Changing a minibinder against a beta-lactamase hydrolase-like protein

The target is the beta-lactamase hydrolase-like protein phosphatase-like domain-containing protein from Rhodobacterales.

Target sequence, possibly a single domain: MHQESTMDFNRINDRLTVSGQITPEEIAILAEKGFTTIIDNRPDAEIGPEHGSETMAAAAQEAGLAFAYLPIVPGQFTPDLIAEMGRLIDEAEGPVYAYCRSGTRSTTAWALSRAGNLAPEEILKQAAGAGYDLSAIAALLAR

Starting binder: NWDFYLYLLSYLFKKFRKEQQKKLKKKQKKLKKEPPKKSRRRRRRREELEKLLEEMEQGQMKFMAKFAPLVERLRRRARRAA

Co-folded model of the target and the binder:
């Protein structure tokens, strides 16, 4: 039961949806649903080549989606990474889909990128609506 | 400033979780050496890596929560100094 993946579209807001690992076949579905940009937050070292960034980038290219590989090692939320995550979301032509192992790192990076622009309560509300409880880092969101 | 706090938190997490990081690198190396074809051994290594990654993700939130009061205290002092 827990082995079989279904797409869990965890919508943060109208710009960003997040999830755990997806497959190359699911990228074609995301294109059909109107997403324009894929952000791969999962380090290649965590997963086999069949789901690595090269394979996923090729699938995105075939589907007409922009693709960015922005790996996040657990606990490594640097300023440069956070700024780039924010830039990718803000500059995308349309809705963005970001993924990692479970979606938690993607959501955390997004949340930190919004610090100073959205109130911490609003950031936490949007994350919670997508199923991600970031309340433990509320102090970090109060830039 | 904000960047300093993020670098400090990332550094402290890496240092606090040094043994977990070592285990992660070891498991990643073992998985990379296994042939790409389906095998019982490669599947087991992948499962072990997934379990460790889950533990590290859960640990990152607990770690950030543990040090959030320190970050808030430093931020308040920076505001008074400015």
């Amino acid at each position: 039961m827990h082995q079989e993946s279904t797409m869990d579209f965890n919508r943060i807001n109208d710009r960003l949806t997040v999830s755990g690992q997806i497959t190359p076949e699911e990228i074609a579905i995301l294109a059909e649903k109107g997403f324009t940009t894929i952000i791969d937050n999962r380090p290649d070292a965590e997963i086999g080549p069949e789901h690595g960034s090269e394979t996923m980038a090729a699938a995105a290219q075939e589907a007409g989606l922009a693709f960015a590989y922005l790996p996040i090692v657990p606990g490594q939320f640097t300023p440069d990474l956070i700024a780039e995550m924010g830039r990718l979301i803000d500059e995308a032509e349309g809705p963005v889909y970001a993924y990692c192992r479970s979606g938690t790192r993607s959501t955390t990076a997004w949340a930190l990128s919004r610090a100073g622009n959205l109130a911490p309560e609003e950031i936490l509300k949007q994350a919670a609506g997508a199923g991600y409880d970031l309340s433990a880092i509320a102090a970090l969101l109060a830039r | 400033n904000w960047d300093f706090y993020l670098y400090l938190l990332s550094y402290l997490f890496k240092k606090f979780r040094k043994e977990q990081q070592k285990k992660l690198k070891k498991k990643q190396k073992k998985l990379k050496k296994e042939p790409p074809k389906k095998s019982r051994r490669r599947r087991r290594r992948r499962e072990e890596l997934e379990k460790l990654l889950e533990e590290m993700e859960q640990g990152q939130m607990k770690f950030m929560a543990k040090f959030a009061p320190l970050v808030e205290r430093l931020r308040r002092r920076a505001r008074r100094a400015a």

All structures and binding outcomes here were predicted by computer, and none was confirmed by measurement.

The first trial made S10G in the binder's first helix. Relative to the template, meaning the best design so far, the predicted interaction was weaker. The serine had hydrogen bonded to target Q76, and the variant could not be placed reliably on the target. Glycine has no hydroxyl and tends to destabilize helices, so either effect may have mattered.

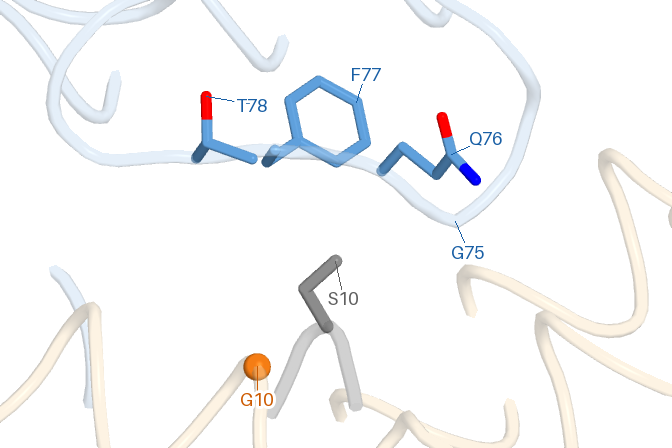
S10G near target G75 to T78, with the old side chain gray, the new one orange and target residues blue. Only one of the repeated predictions is pictured each time, with dashes for its possible hydrogen bonds; the description keeps to bonds found in a majority of the models.

Trial 2 combined L6W with E50K in the second helix. With these changes, binding was likely to be poorer. Binder L6 had rested against target P79 and L112, while binder E50 had formed salt bridges with target R42 and R101. The binder now sat differently, with W6 at target G129 and K50 at target G75 and Q76. Extra bulk or the reversed charge could have displaced it.

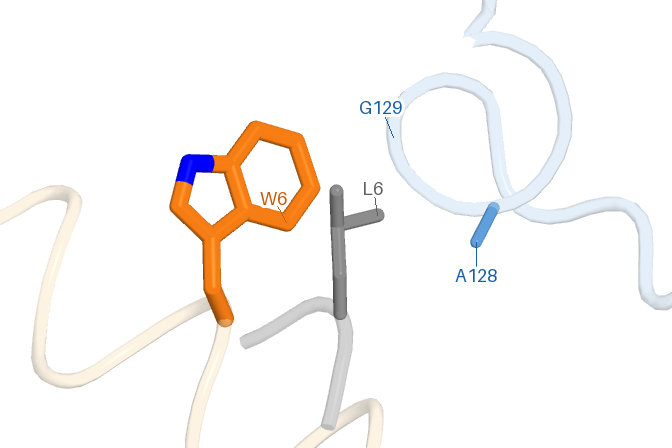
L6W near target A128 and G129, with the old binder laid onto the new pose.

Trial 3 paired L6V with Q28V, both in the first helix, and was modelled as a severely compromised binder. No dependable pose emerged. Valine might fall short of target P79 and L112, which L6 had reached, or of target A45, which Q28 had touched.

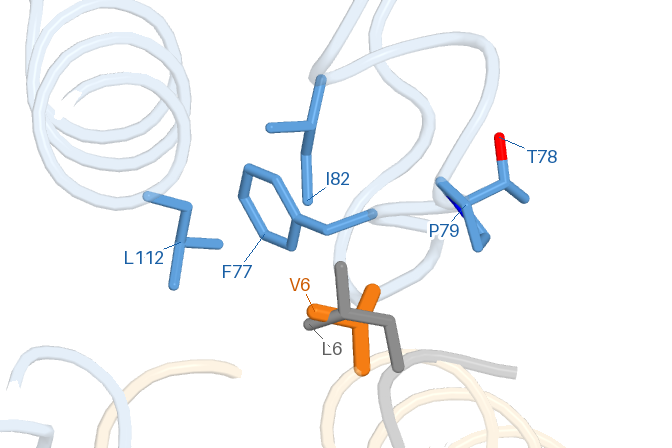
L6V near target P79, I82 and L112.

In trial 4, the E50L and E54Q variant performed far worse than the template in the prediction. Both glutamates had met target R101, with E50 also pairing with target R42. Neutralizing them plausibly removed attraction to these arginines, though the model settled on no clear arrangement.

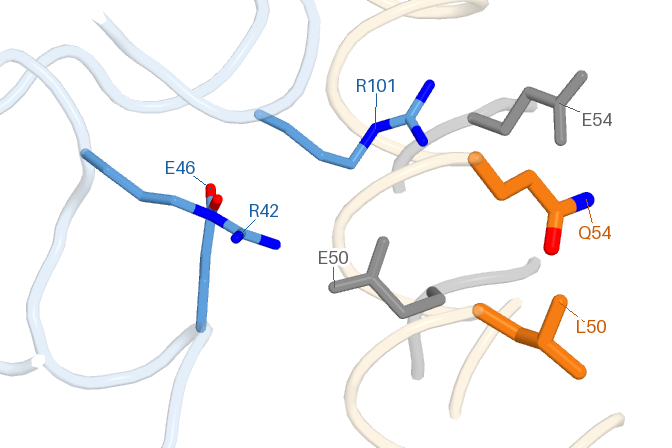
E50L and E54Q near target R42, E46 and R101, with the variant laid onto the template's pose.

Given E50D alone, trial 5 was expected to fall short of the template. Its position on the target was uncertain. Aspartate keeps the charge but is a carbon shorter, suggesting that the bridges to target R42 and R101 also needed glutamate's reach.

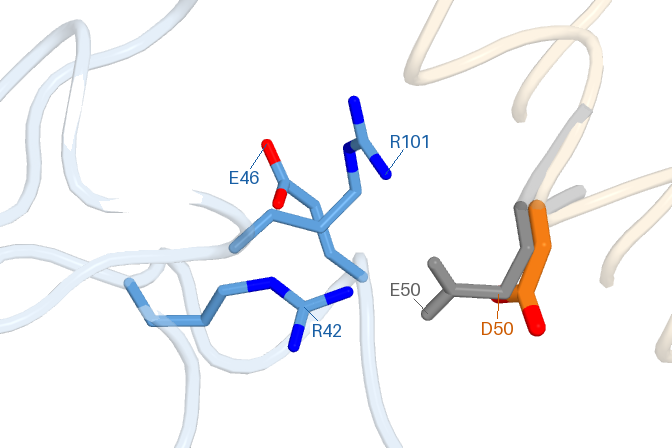
E50D near target R42, E46 and R101.

Trial 6 introduced Y7N in the first helix, and the binder's hold was predicted to tighten. Tyrosine had covered target T78 and P79, whereas asparagine touched only P79. Binder S10 traded its hydrogen bond to target Q76 for one to the backbone of target F77, binder Q60 gained contact with target G75, and binder L9 left target L140. The smaller side chain may have let the helix settle differently. This became the template.

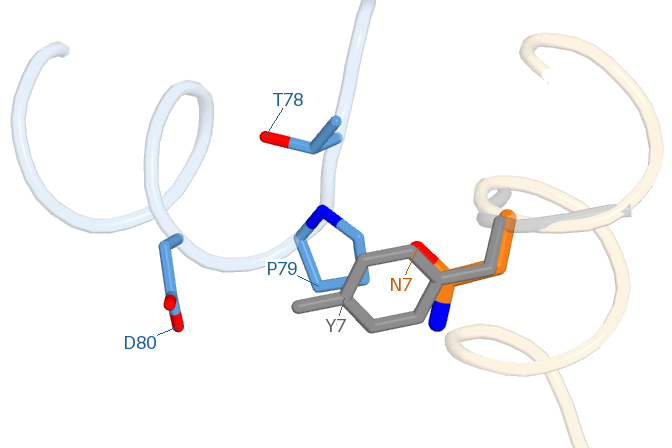
Y7N near target T78, P79 and D80.

In trial 7, R42Y and M56Q, both in the binder's second helix, made the computed interaction weaker. Binder R42 had grazed target G48 and P49, and Y42 merely brushed target E50. Methionine had lain against target P74, but glutamine found no lasting partner, and binder L6 lost target L112. Giving up a nonpolar contact with the proline ring was a plausible cost.

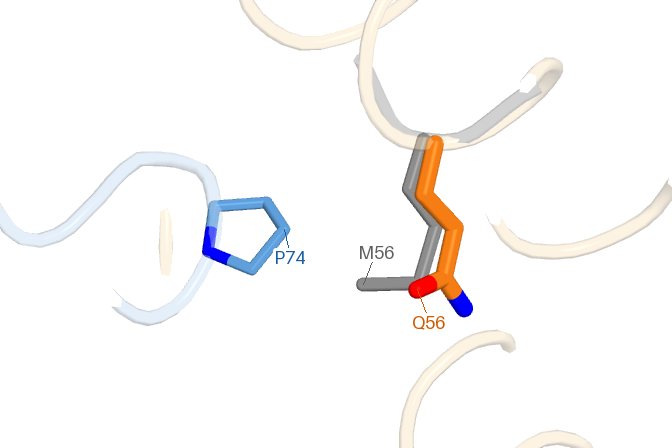
M56Q near target P74.

Trial 8 made M56Q by itself, and binding was likely to be much poorer. No convincing pose was found. This isolated the change as harmful, probably because a polar amide suited target P74 less well than methionine did.

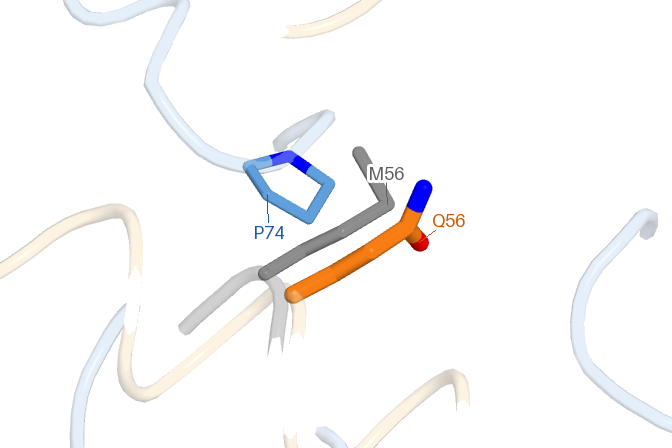
M56Q near target P74.

Trial 9, L6M with M56Q, behaved as a compromised binder in the model. M6 kept leucine's partners, target P79 and L112, and Q56 did touch target P74, so contact alone was evidently not enough. Binder L9 and R17 picked up target L140 and V73 respectively, while binder W2, Q28 and M61 lost target A115, A45 and T104. The contacts did not explain why the setback was milder than with M56Q alone.

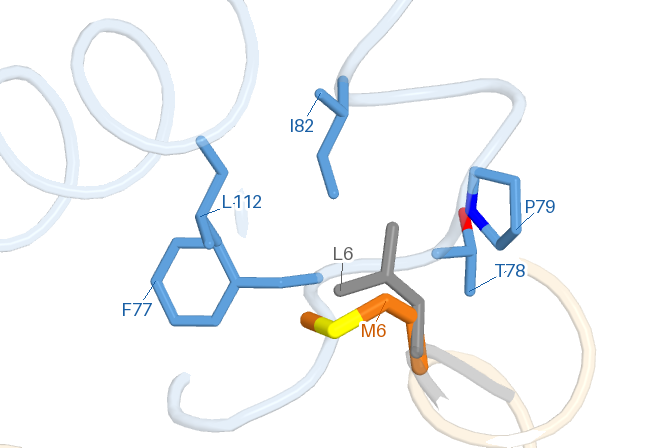
L6M near target P79, I82 and L112.

Trial 10 joined K14R to E50D, and its predicted performance was far worse than the template's. Binder K14, in the first helix, had leaned on target Q76. Both changes preserved charge, yet no trustworthy pose remained. The shortened acid facing target R42 and R101 was again suspect, although the bulkier arginine could have contributed.

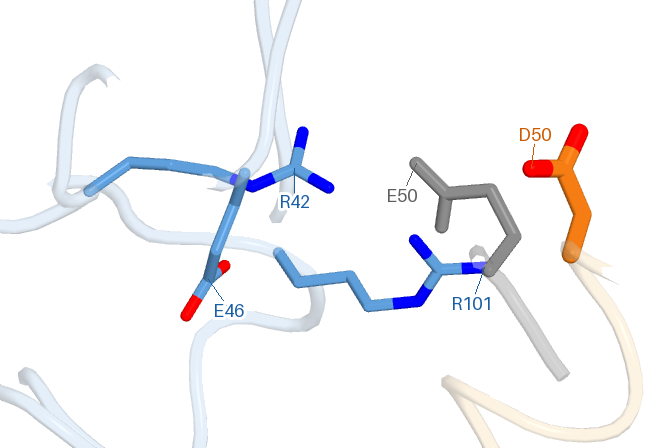
E50D near target R42, E46 and R101.

With F13I and E57R, trial 11 was expected to fall far short of the template. Binder F13 had lain over target P74 and G75. Binder E57, in the second helix, had formed salt bridges with target R101 and R105 and a hydrogen bond with target S102. The variant's placement was unresolved. An arginine there would probably be repelled, but losing the aromatic ring may also have hurt.

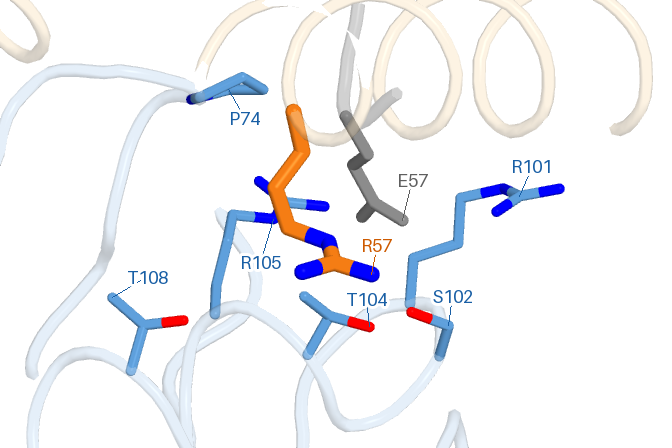
E57R near target R101, S102 and R105, with the variant laid onto the template's pose.

Trial 12 made L6S, and the modelled hold loosened greatly. No reliable pose survived. Small, polar serine presumably could not cover target P79 and L112 as leucine had, which pointed to a need for a sizeable hydrophobic side chain.

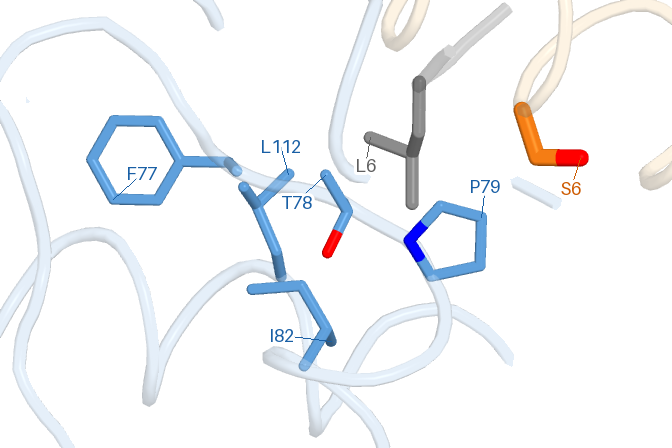
L6S near target P79, I82 and L112, with the variant laid onto the template's pose.

In trial 13, R42Y and L53V made the predicted interaction stronger. Where binder R42 had skimmed target G48 and P49, Y42 now lay against target E50 and hydrogen bonded to it. V53, further along the second helix, kept leucine's contacts with target E46 and R101. Binder Q28 gained hydrogen bonds to the backbone of target D44 and I47, and binder L49 reached I47, while binder S10 and M64 lost target F77 and L140. This end of the interface may have fitted more closely, though neither change was tested alone. Both were carried forward.

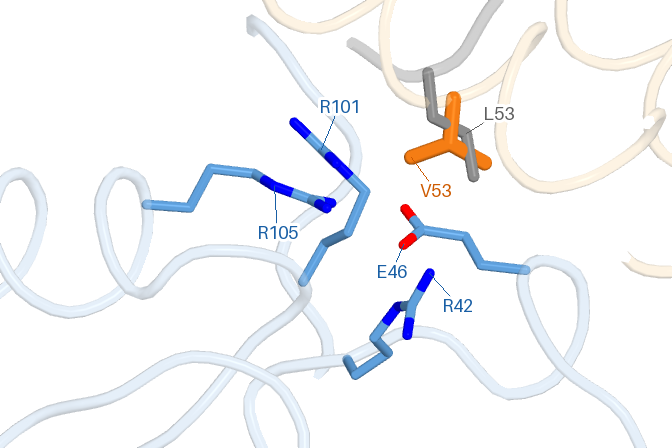
L53V near target R42, E46, R101 and R105.

Trial 14 added E54K and G59E in the second helix, and binding was likely to be better. K54 touched target R101 as the glutamate had, position 59 had no stable partner before or after, and binder F13 lost target P74. These contacts did not explain the gain, though replacing glycine may have steadied the helix. Both changes entered the template.

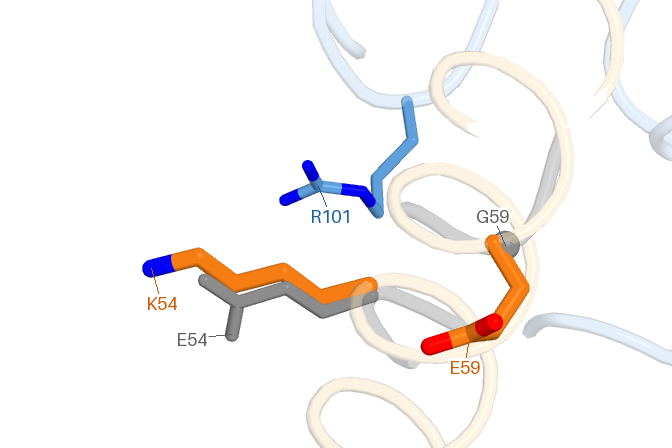
E54K and G59E, with target R101.

Trial 15, Q21E with E50W, was computed to be a badly compromised binder. Binder Q21 had touched target V73, but E21 did not. W50 lay against target R42 and R101 without being able to form salt bridges, a likely source of the loss. Binder R17 and L24 also left target V73 and A45. New hydrogen bonds from binder E57 to target S102 and from the binder S10 backbone to target Q76 did not compensate, nor did binder F13's return to target P74.

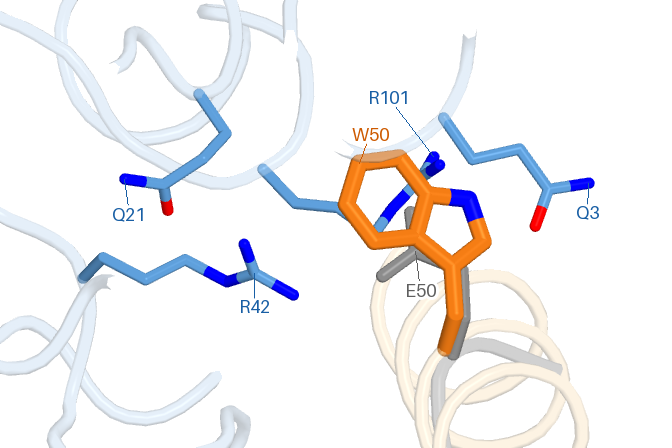
E50W near target R42 and R101.

In trial 16, the F13M and K54M variant was predicted to perform about on par with the template. The methionines kept the old contacts with target G75 and R101 respectively, suggesting some tolerance at both positions. Binder R17 moved from target V73 to G75, hydrogen bonding to its backbone, while binder L24 and Q60 lost target A45 and G75. The template stayed unchanged.

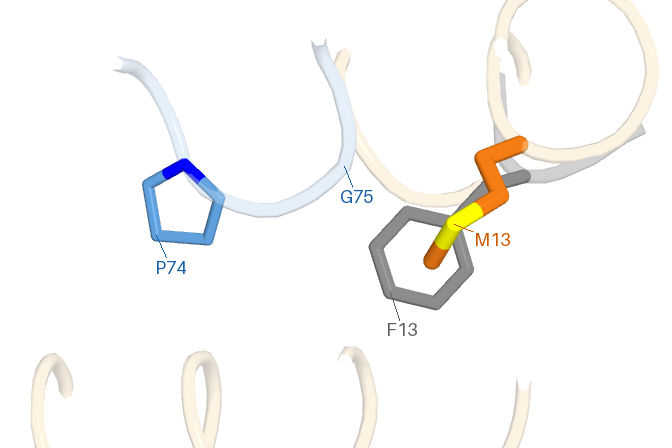
F13M near target P74 and G75.

Given R17M and L24R in the first helix, trial 17 was expected to bind far less well than the template. Binder R17 had touched target V73 and Q76, and binder L24 had met target A45 and E46. The model could not place the variant with confidence. Losing arginine's polar tip or crowding the leucine's site could each have been responsible.

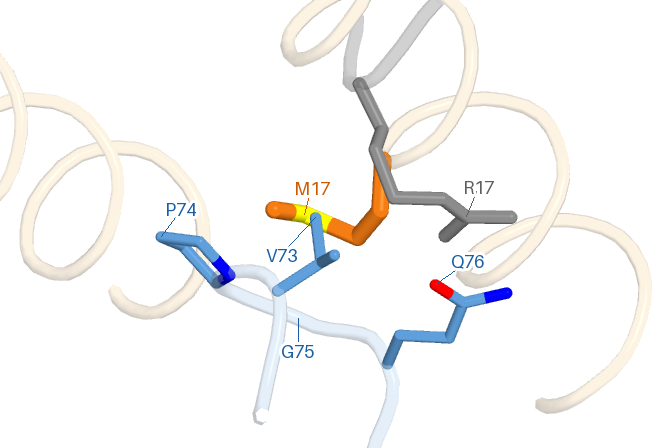
R17M near target V73 to Q76, with the variant laid onto the template's pose.

Trial 18 combined E50L and A65E, and the predicted hold loosened sharply. No credible pose was found. Leucine could not replace the salt bridges to target R42 and R101, and glutamate put a charge where alanine had only grazed nonpolar target A136 and I137. Either could have hurt.

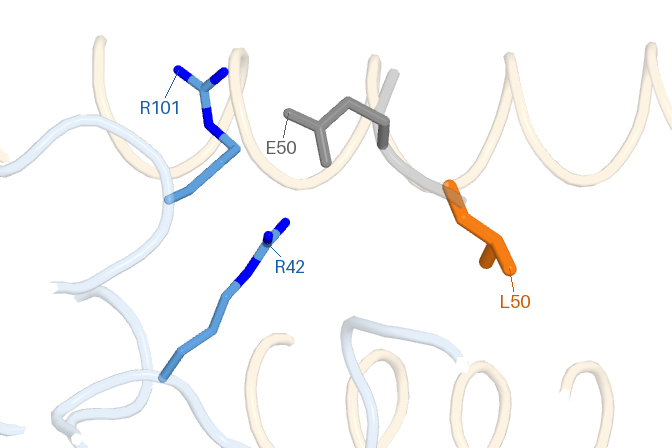
E50L near target R42 and R101, with the variant laid onto the template's pose.

In trial 19, V71H, late in the second helix, made the modelled interaction weaker. Histidine kept valine's contact with target L140 and added hydrogen bonds to the backbone of target A139 and A142. Binder M64, A65 and R75 gained target L140, A136 and A142 respectively, but binder L6, F67 and A68 lost target L112, L140 and I137. The larger, polar ring may have disturbed hydrophobic packing worth more than the new bonds.

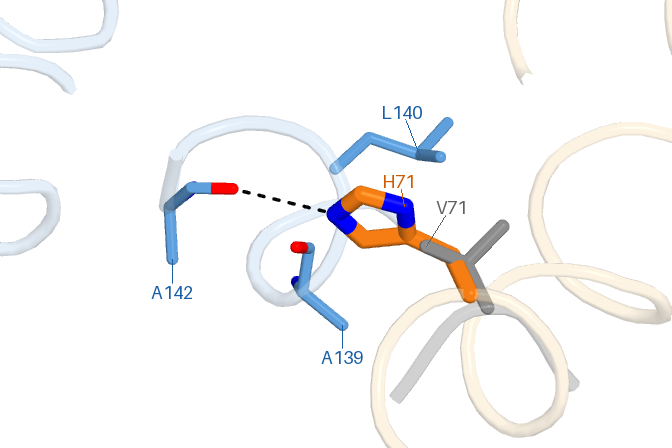
V71H near target A139, L140 and A142.

The best design overall came from trial 14 and carried Y7N, R42Y, L53V, E54K and G59E. It was predicted to bind far better than the start, with a confidently modelled interface.

Final binder: NWDFYLNLLSYLFKKFRKEQQKKLKKKQKKLKKEPPKKSRRYRRRREELEKLVKEMEQEQMKFMAKFAPLVERLRRRARRAA

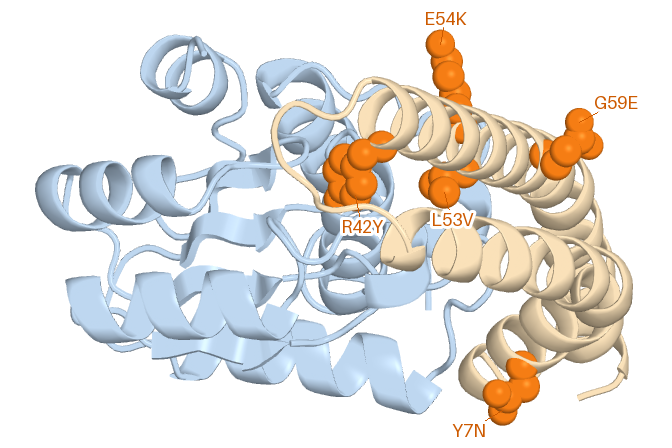
The whole final complex, with the target pale blue, the binder pale orange and side chains that differ from the start as orange spheres.

The predictions favored glutamate at binder position 50, facing target R42 and R101, since every variant that replaced it fared worse. They also supported keeping binder E57 against target R101 and R105, though it was never changed alone. Position 54 accepted lysine or methionine in combination with other changes.

On nonpolar surfaces, the predictions favored leucine at binder position 6 against target P79 and L112, methionine at 56 against target P74, and valine at 71 against target L140. Asparagine beat tyrosine at position 7. Binder Y42 with V53 was favored as a pair, as was K54 with E59. In the final model, binder W2, M64, F67 and A68 added hydrophobic contacts, while binder Q28, Q60 and R75 hydrogen bonded to the target's backbone. The predictions argued against shortening or removing the acid at 50, putting glycine at 10, and making the tested hydrophobic contacts at 6, 56 and 71 more polar, even where that brought new hydrogen bonds.